Interviewer: A lone tyrosine on a loop stands out in the otherwise helical site on our target, a DUF4180 domain-containing protein from Pseudomonadota.

The target sequence is: MSTETINGHILFFVASEGPALSSEQDALDLLGETYGTEAEMIVVPAGRFAPEFFDLSTRLAGHFFQKLQNYQMRLAIVGDIAGHVSRSTALRDFVGETNRVGHHIFAADRAALEAGLGRKA

The starting nanobody is: QVQLVESGGGMVQPGGSLRLSCAASGFTSSDINMSWVRRAPGKGPEWVSSILAITGYPVYADSVKGRFTISRDNAKNTLYLQMNSLKPEDTALYYCAKHRGFFPTSADDWGQGTQVTVSS

The predicted pose of the binder on its target:
Amino acid sequence: MSTETINGHILFFVASEGPALSSEQDALDLLGETYGTEAEMIVVPAGRFAPEFFDLSTRLAGHFFQKLQNYQMRLAIVGDIAGHVSRSTALRDFVGETNRVGHHIFAADRAALEAGLGRKA
Amino acid sequence: QVQLVESGGGMVQPGGSLRLSCAASGFTSSDINMSWVRRAPGKGPEWVSSILAITGYPVYADSVKGRFTISRDNAKNTLYLQMNSLKPEDTALYYCAKHRGFFPTSADDWGQGTQVTVSS
């Protein structure tokens, strides 16, 4: 786990290895890990999530996002989820709407995340 | 008028246990986030644990996970911190706080603190 500042945004990077993430409790535990960092966004590798996270019928992603948003914490999911998106129109639409709104971010890689971050005023 | 009164601190040997209480008045403790925060000698505040409004989800700092348990008794309007397997590093003045954000700030309501001392 580490923090970095990119374009004036303080980001909290979650390790690529660790227990699978899925639940609202997992989102709250991540929020707790940000104590003292002043992070505005938690960055999670896509592979850290349980596969069912990307199945929207489970409601796991929606609840996870809502918990972070309730506490004004942004989420970036970074990594290749094309396999999940190809099998689900609902997920494709969810990813598209998420990125259109721009509070939470799906990015294919770190370079795409950095390119999508605006300079902080 | 909001009041938060901590109790249950004391001196204990390493490996021992203590249970802290925070008696709340002037608000309903289940309607808001409540936390324990500690201040060790010569150090700034360190967040320990929270119990969140409505759902009652507990959250813990990594340094206390598996050793401490936060809970509340709605009938008594009281927050608890069960502290097991205590270490000298847990020595601190322990405060409870109520807050709307995820973490408490200086603008929120705080108790006076209760001292926990872990030494051989």

How should we read the comparisons?

Designer: The structures and all effects on binding are computed predictions, presumably reasonable but not measured. Numbering runs sequentially along each chain and follows no antibody scheme.

Interviewer: The binder's Phe102, in CDR3, rests against the target's Leu28, Leu31, Gly32 and Tyr71. What does phenylalanine 102 to tryptophan do?

Designer: The design ranks far lower than the start and has no reliable pose. The larger ring probably cannot fit among those helical residues.

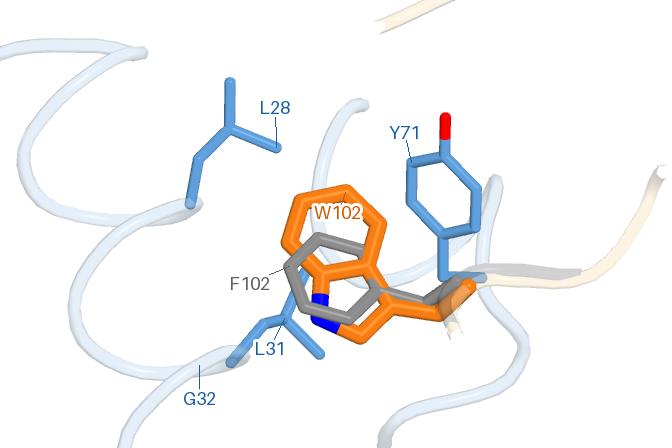
Phenylalanine 102 to tryptophan on the earlier pose, with the old side chain gray, the new one orange and target Leu28, Leu31, Gly32 and Tyr71 blue. In every panel, a dashed line is a polar contact in that particular model; the text follows the consensus of the predictions, so the two can differ.

Interviewer: Its neighbor Phe103 lies against target Gly32 and Tyr35. What about phenylalanine 103 to tyrosine?

Designer: That is a much poorer predicted binder than the start, and its placement is uncertain. The added hydroxyl may lack room or a hydrogen-bond partner.

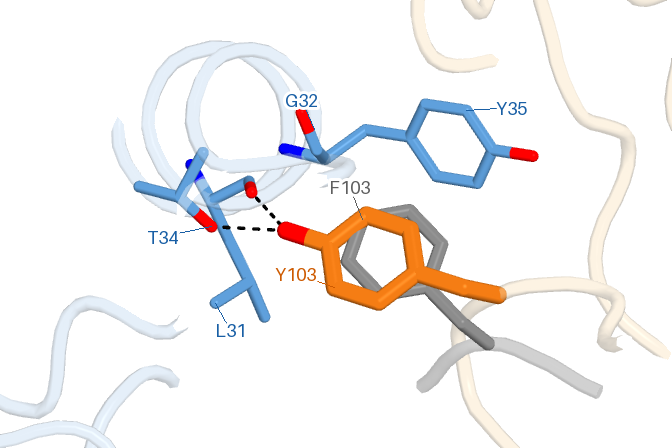
Phenylalanine 103 to tyrosine, beside target Leu31, Gly32, Thr34 and Tyr35.

Interviewer: In CDR1, Asn33 hydrogen-bonds to target Tyr71. How does asparagine 33 to methionine fare?

Designer: It ranks far below the start, with no convincing complex. Methionine lacks the amide that makes this bond, which may account for the drop.

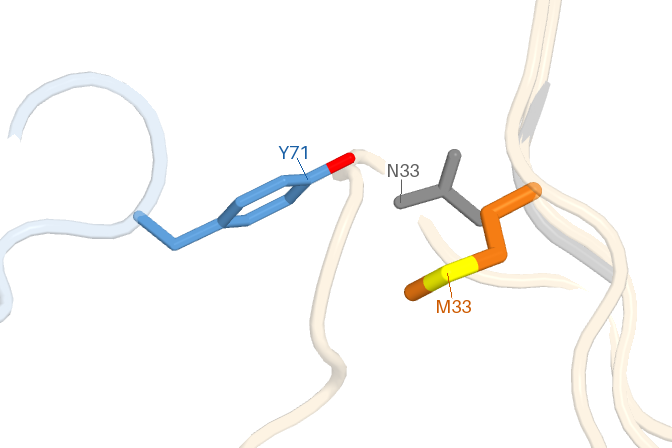
Asparagine 33 to methionine on the earlier pose, with target Tyr71.

Interviewer: Ile54, in CDR2, has no consistent contact with the target. What happens with isoleucine 54 to aspartate?

Designer: It is a far better predicted binder and becomes the best design so far, so Asp54 carries forward. Its new salt bridge with target Lys67 is the likely reason. The binder's Tyr57 also trades its hydrogen bond with target Glu24 for one with Asp29, and settles against Gln25 and Asp29. Binder Pro58 loses a backbone bond to target Gln25, while binder Asp62 is no longer near the like charge of target Glu33.

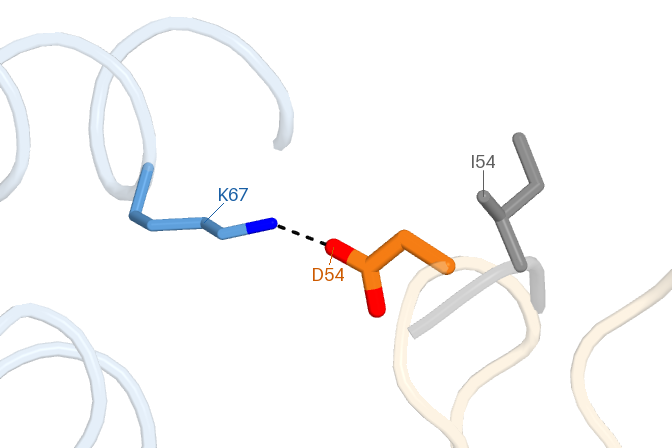
Isoleucine 54 to aspartate, with target Lys67.

Interviewer: On that background, Phe102 still touches target Leu28, Leu31, Gly32 and Tyr71. And phenylalanine 102 to asparagine?

Designer: The design ranks far lower, and no dependable pose emerges. A small polar amide presumably cannot cover that largely nonpolar patch.

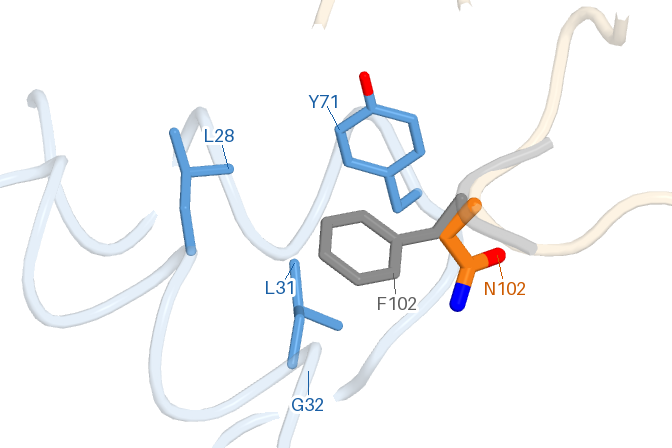
Phenylalanine 102 to asparagine on the earlier pose, with target Leu28, Leu31, Gly32 and Tyr71.

Interviewer: Against the same patch, how about phenylalanine 102 to methionine?

Designer: It is a much poorer predicted binder than the best design so far, with its position unresolved. Being hydrophobic seems insufficient, so the ring's shape probably matters too.

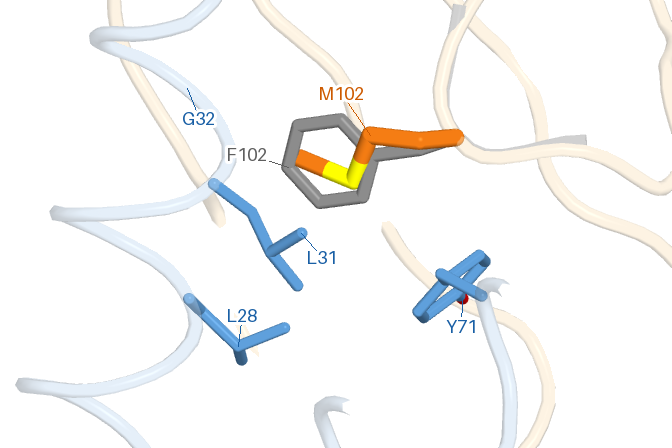
Phenylalanine 102 to methionine, among target Leu28, Leu31, Gly32 and Tyr71.

Interviewer: Back at the binder's hydrogen bond to target Tyr71, what comes of asparagine 33 to threonine?

Designer: That ranks far lower and gives no trustworthy pose. Threonine can form hydrogen bonds, but it is shorter and branched. Taken with methionine, this suggests that both reach and polarity count here.

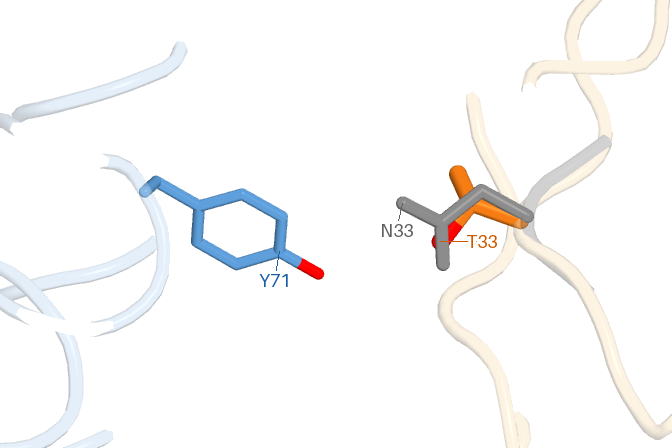
Asparagine 33 to threonine on the earlier pose, with target Tyr71.

Interviewer: Thr55, in CDR2, makes no lasting target contact. What does threonine 55 to arginine do?

Designer: It ranks higher, and the best design so far now carries both Asp54 and Arg55. The arginine forms a salt bridge with target Glu24, which apparently outweighs sitting near the positive Lys67 of the target. Binder Tyr57 leaves target Asp29 to rest against Glu24 and hydrogen-bond with it, and binder Pro58 regains its backbone bond to target Gln25.

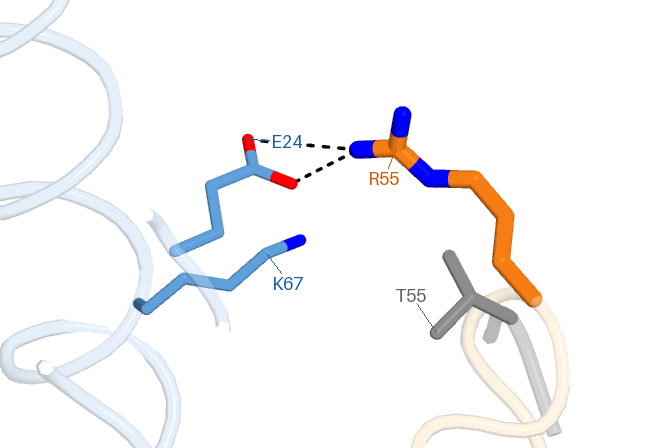
Threonine 55 to arginine, with target Glu24 and Lys67.

Interviewer: Where the binder's Phe103 meets target Gly32 and Tyr35, what about phenylalanine 103 to arginine?

Designer: The result is a far poorer predicted binder that cannot be placed with confidence. Glycine leaves an exposed stretch of helix, which probably suits a flat nonpolar ring better than a charged chain.

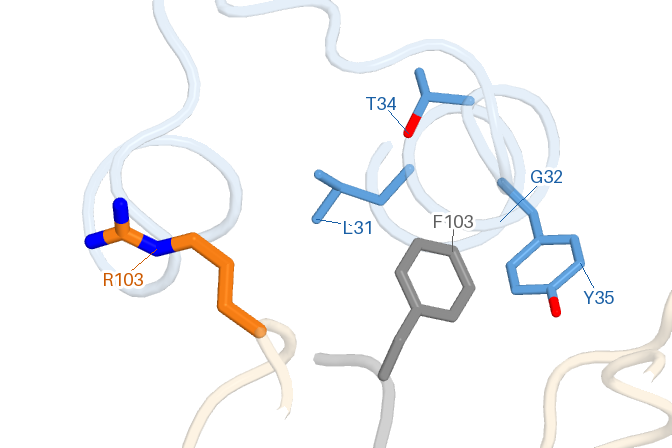
Phenylalanine 103 to arginine on the earlier pose, with target Leu31, Gly32, Thr34 and Tyr35.

Interviewer: Val59, in CDR2, leans on target Leu28. How does valine 59 to asparagine compare?

Designer: It ranks far lower than the best design so far. The asparagine hydrogen-bonds to target Asp29 and the backbone of Leu28. Those bonds may not repay the cost of losing nonpolar packing and stripping water from an amide.

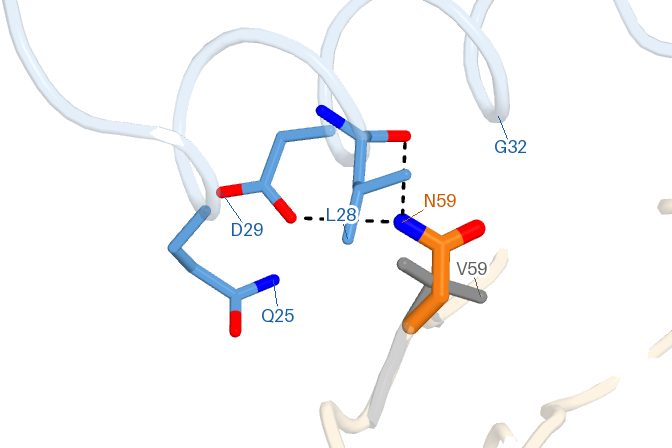
Valine 59 to asparagine, near target Gln25, Leu28, Asp29 and Gly32.

Interviewer: Tyr57, also in CDR2, hydrogen-bonds to target Glu24 and lies across Glu24, Gln25 and Leu28. And tyrosine 57 to proline?

Designer: That makes a much poorer predicted binder. Proline still touches target Gln25 and Leu28, but no longer Glu24. Binder Arg55 loses its salt bridge and framework Trp47 its backbone bond to target Tyr35, although binder Leu52 gains contact with target Tyr71. Proline's short, rigid ring probably both sacrifices reach and disturbs the loop.

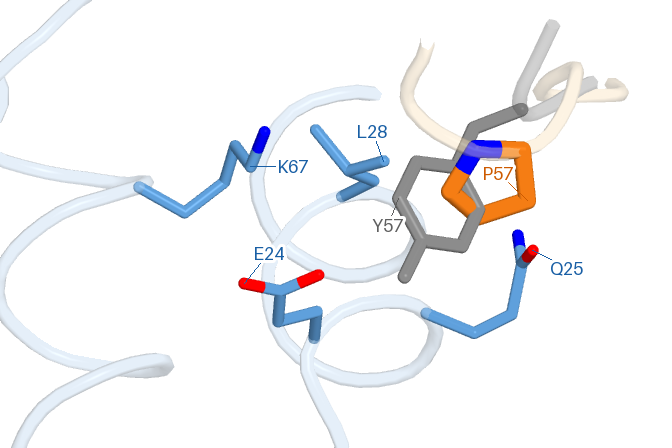
Tyrosine 57 to proline, with target Glu24, Gln25, Leu28 and Lys67.

Interviewer: Returning to the ring over target Gly32 and Tyr35, what follows from phenylalanine 103 to leucine?

Designer: The design ranks far lower. Leucine keeps both contacts, binder Val37 now touches target Tyr35, and binder Val59 and Tyr60 engage target Asp29. However, binder Asn33 loses its bond to target Tyr71, and framework Pro45 and Trp47 lose their backbone bonds to target Tyr35. The smaller side chain may seat the binder differently, at the expense of those bonds.

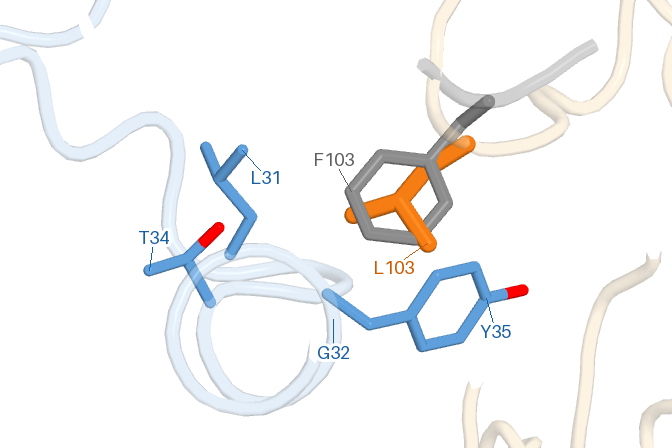
Phenylalanine 103 to leucine, beside target Leu31, Gly32, Thr34 and Tyr35.

Interviewer: With Arg55 present, the binder's Phe102 still covers target Leu28, Leu31, Gly32 and Tyr71. What does phenylalanine 102 to methionine do here?

Designer: Again it is a far poorer predicted binder. This time there is a pose, in which methionine reaches target Leu31 and Tyr71 but misses Leu28 and Gly32. That supports the idea that the ring is needed to span the patch.

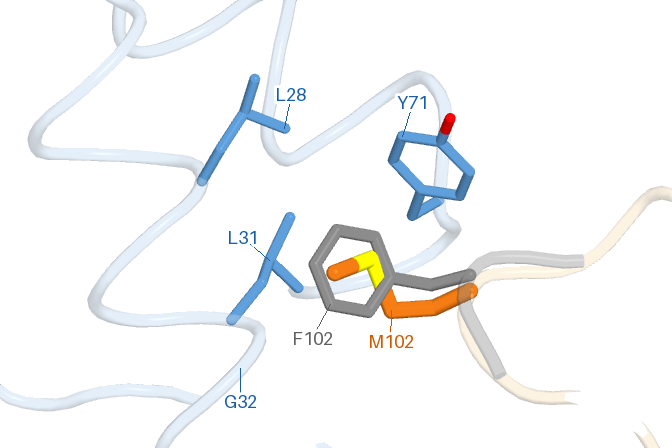
Phenylalanine 102 to methionine, with target Leu28, Leu31, Gly32 and Tyr71.

Interviewer: Gly101, in CDR3, only grazes target Tyr71. What about glycine 101 to arginine?

Designer: It ranks far lower, without a credible pose, so contacts cannot explain the result. A long side chain may crowd the interface, or the loop may need glycine's flexibility.

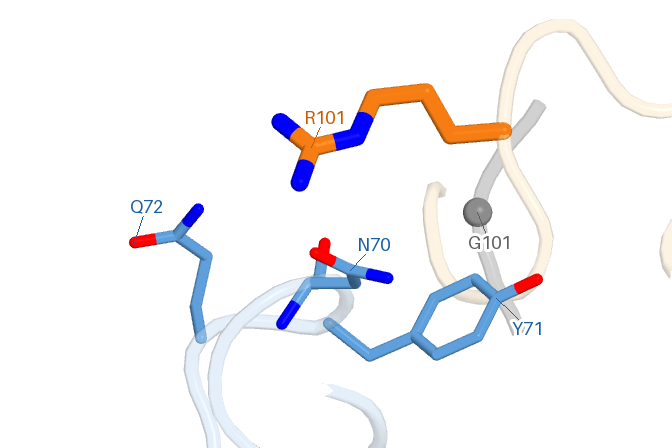
Glycine 101 to arginine on the earlier pose, with target Asn70, Tyr71 and Gln72.

Interviewer: At the binder valine touching target Leu28, how does valine 59 to aspartate fare?

Designer: It is a poorer predicted binder than the best design so far. The pose shifts, and the aspartate touches target Leu28, Lys67 and Tyr71, with a salt bridge to the lysine and a hydrogen bond to the tyrosine. The framework gains packing against target Tyr35 and Leu28, but binder Asn33, Pro45 and Trp47 lose their hydrogen bonds. Satisfying the new charge seems to pull the binder out of its better arrangement.

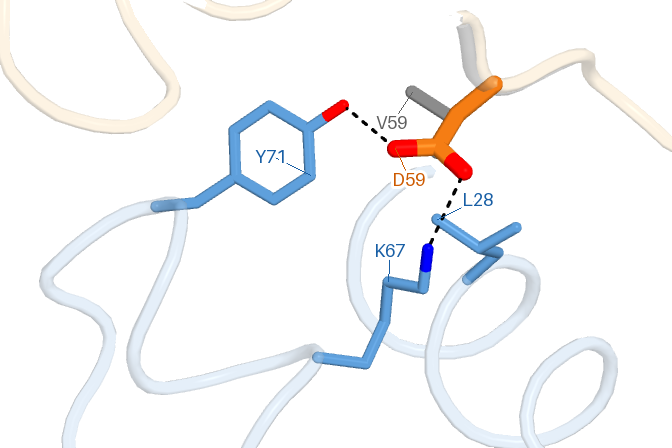
Valine 59 to aspartate, with the old binder laid onto the new pose beside target Leu28, Lys67 and Tyr71.

Interviewer: Which design ranks highest overall?

Designer: The one combining isoleucine 54 to aspartate with threonine 55 to arginine. It ranks far above the start, and its interface is predicted with confidence.

Its sequence is: QVQLVESGGGMVQPGGSLRLSCAASGFTSSDINMSWVRRAPGKGPEWVSSILADRGYPVYADSVKGRFTISRDNAKNTLYLQMNSLKPEDTALYYCAKHRGFFPTSADDWGQGTQVTVSS

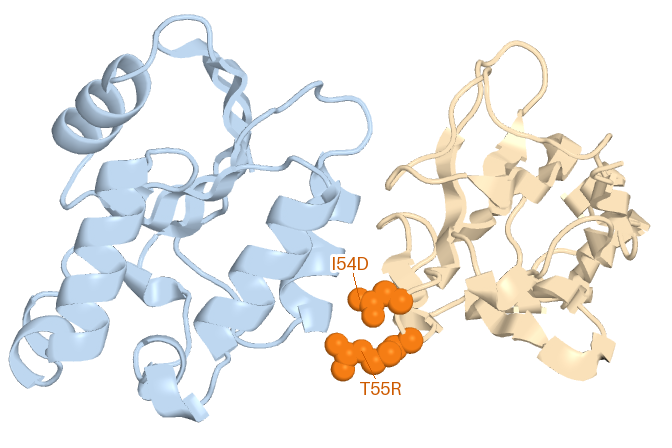
The whole final complex, with the target pale blue, the binder pale orange and the side chains that differ from the start as orange spheres.

Interviewer: What does this target want from a binder?

Designer: The predictions favor a closely fitted nonpolar core with complementary charges beside it. In the binder, that means phenylalanines at 102 and 103, covering the target from Leu28 to Tyr35 and across to Tyr71. Binder Leu52, Tyr57 and a nonpolar Val59 gather around target Leu28. Binder Asn33 hydrogen-bonds to target Tyr71, and the backbones of binder Pro45 and Trp47 hold target Tyr35.

The gains come from previously unengaged CDR2 positions, with an acid at 54 for target Lys67 and a long basic side chain at 55 for target Glu24. The predictions disfavor resizing either phenylalanine or making it polar, replacing Asn33, and putting proline at 57, polar groups at 59 or arginine at 101. They also favor preserving the existing hydrogen bonds to the target's tyrosines over trading them for new contacts.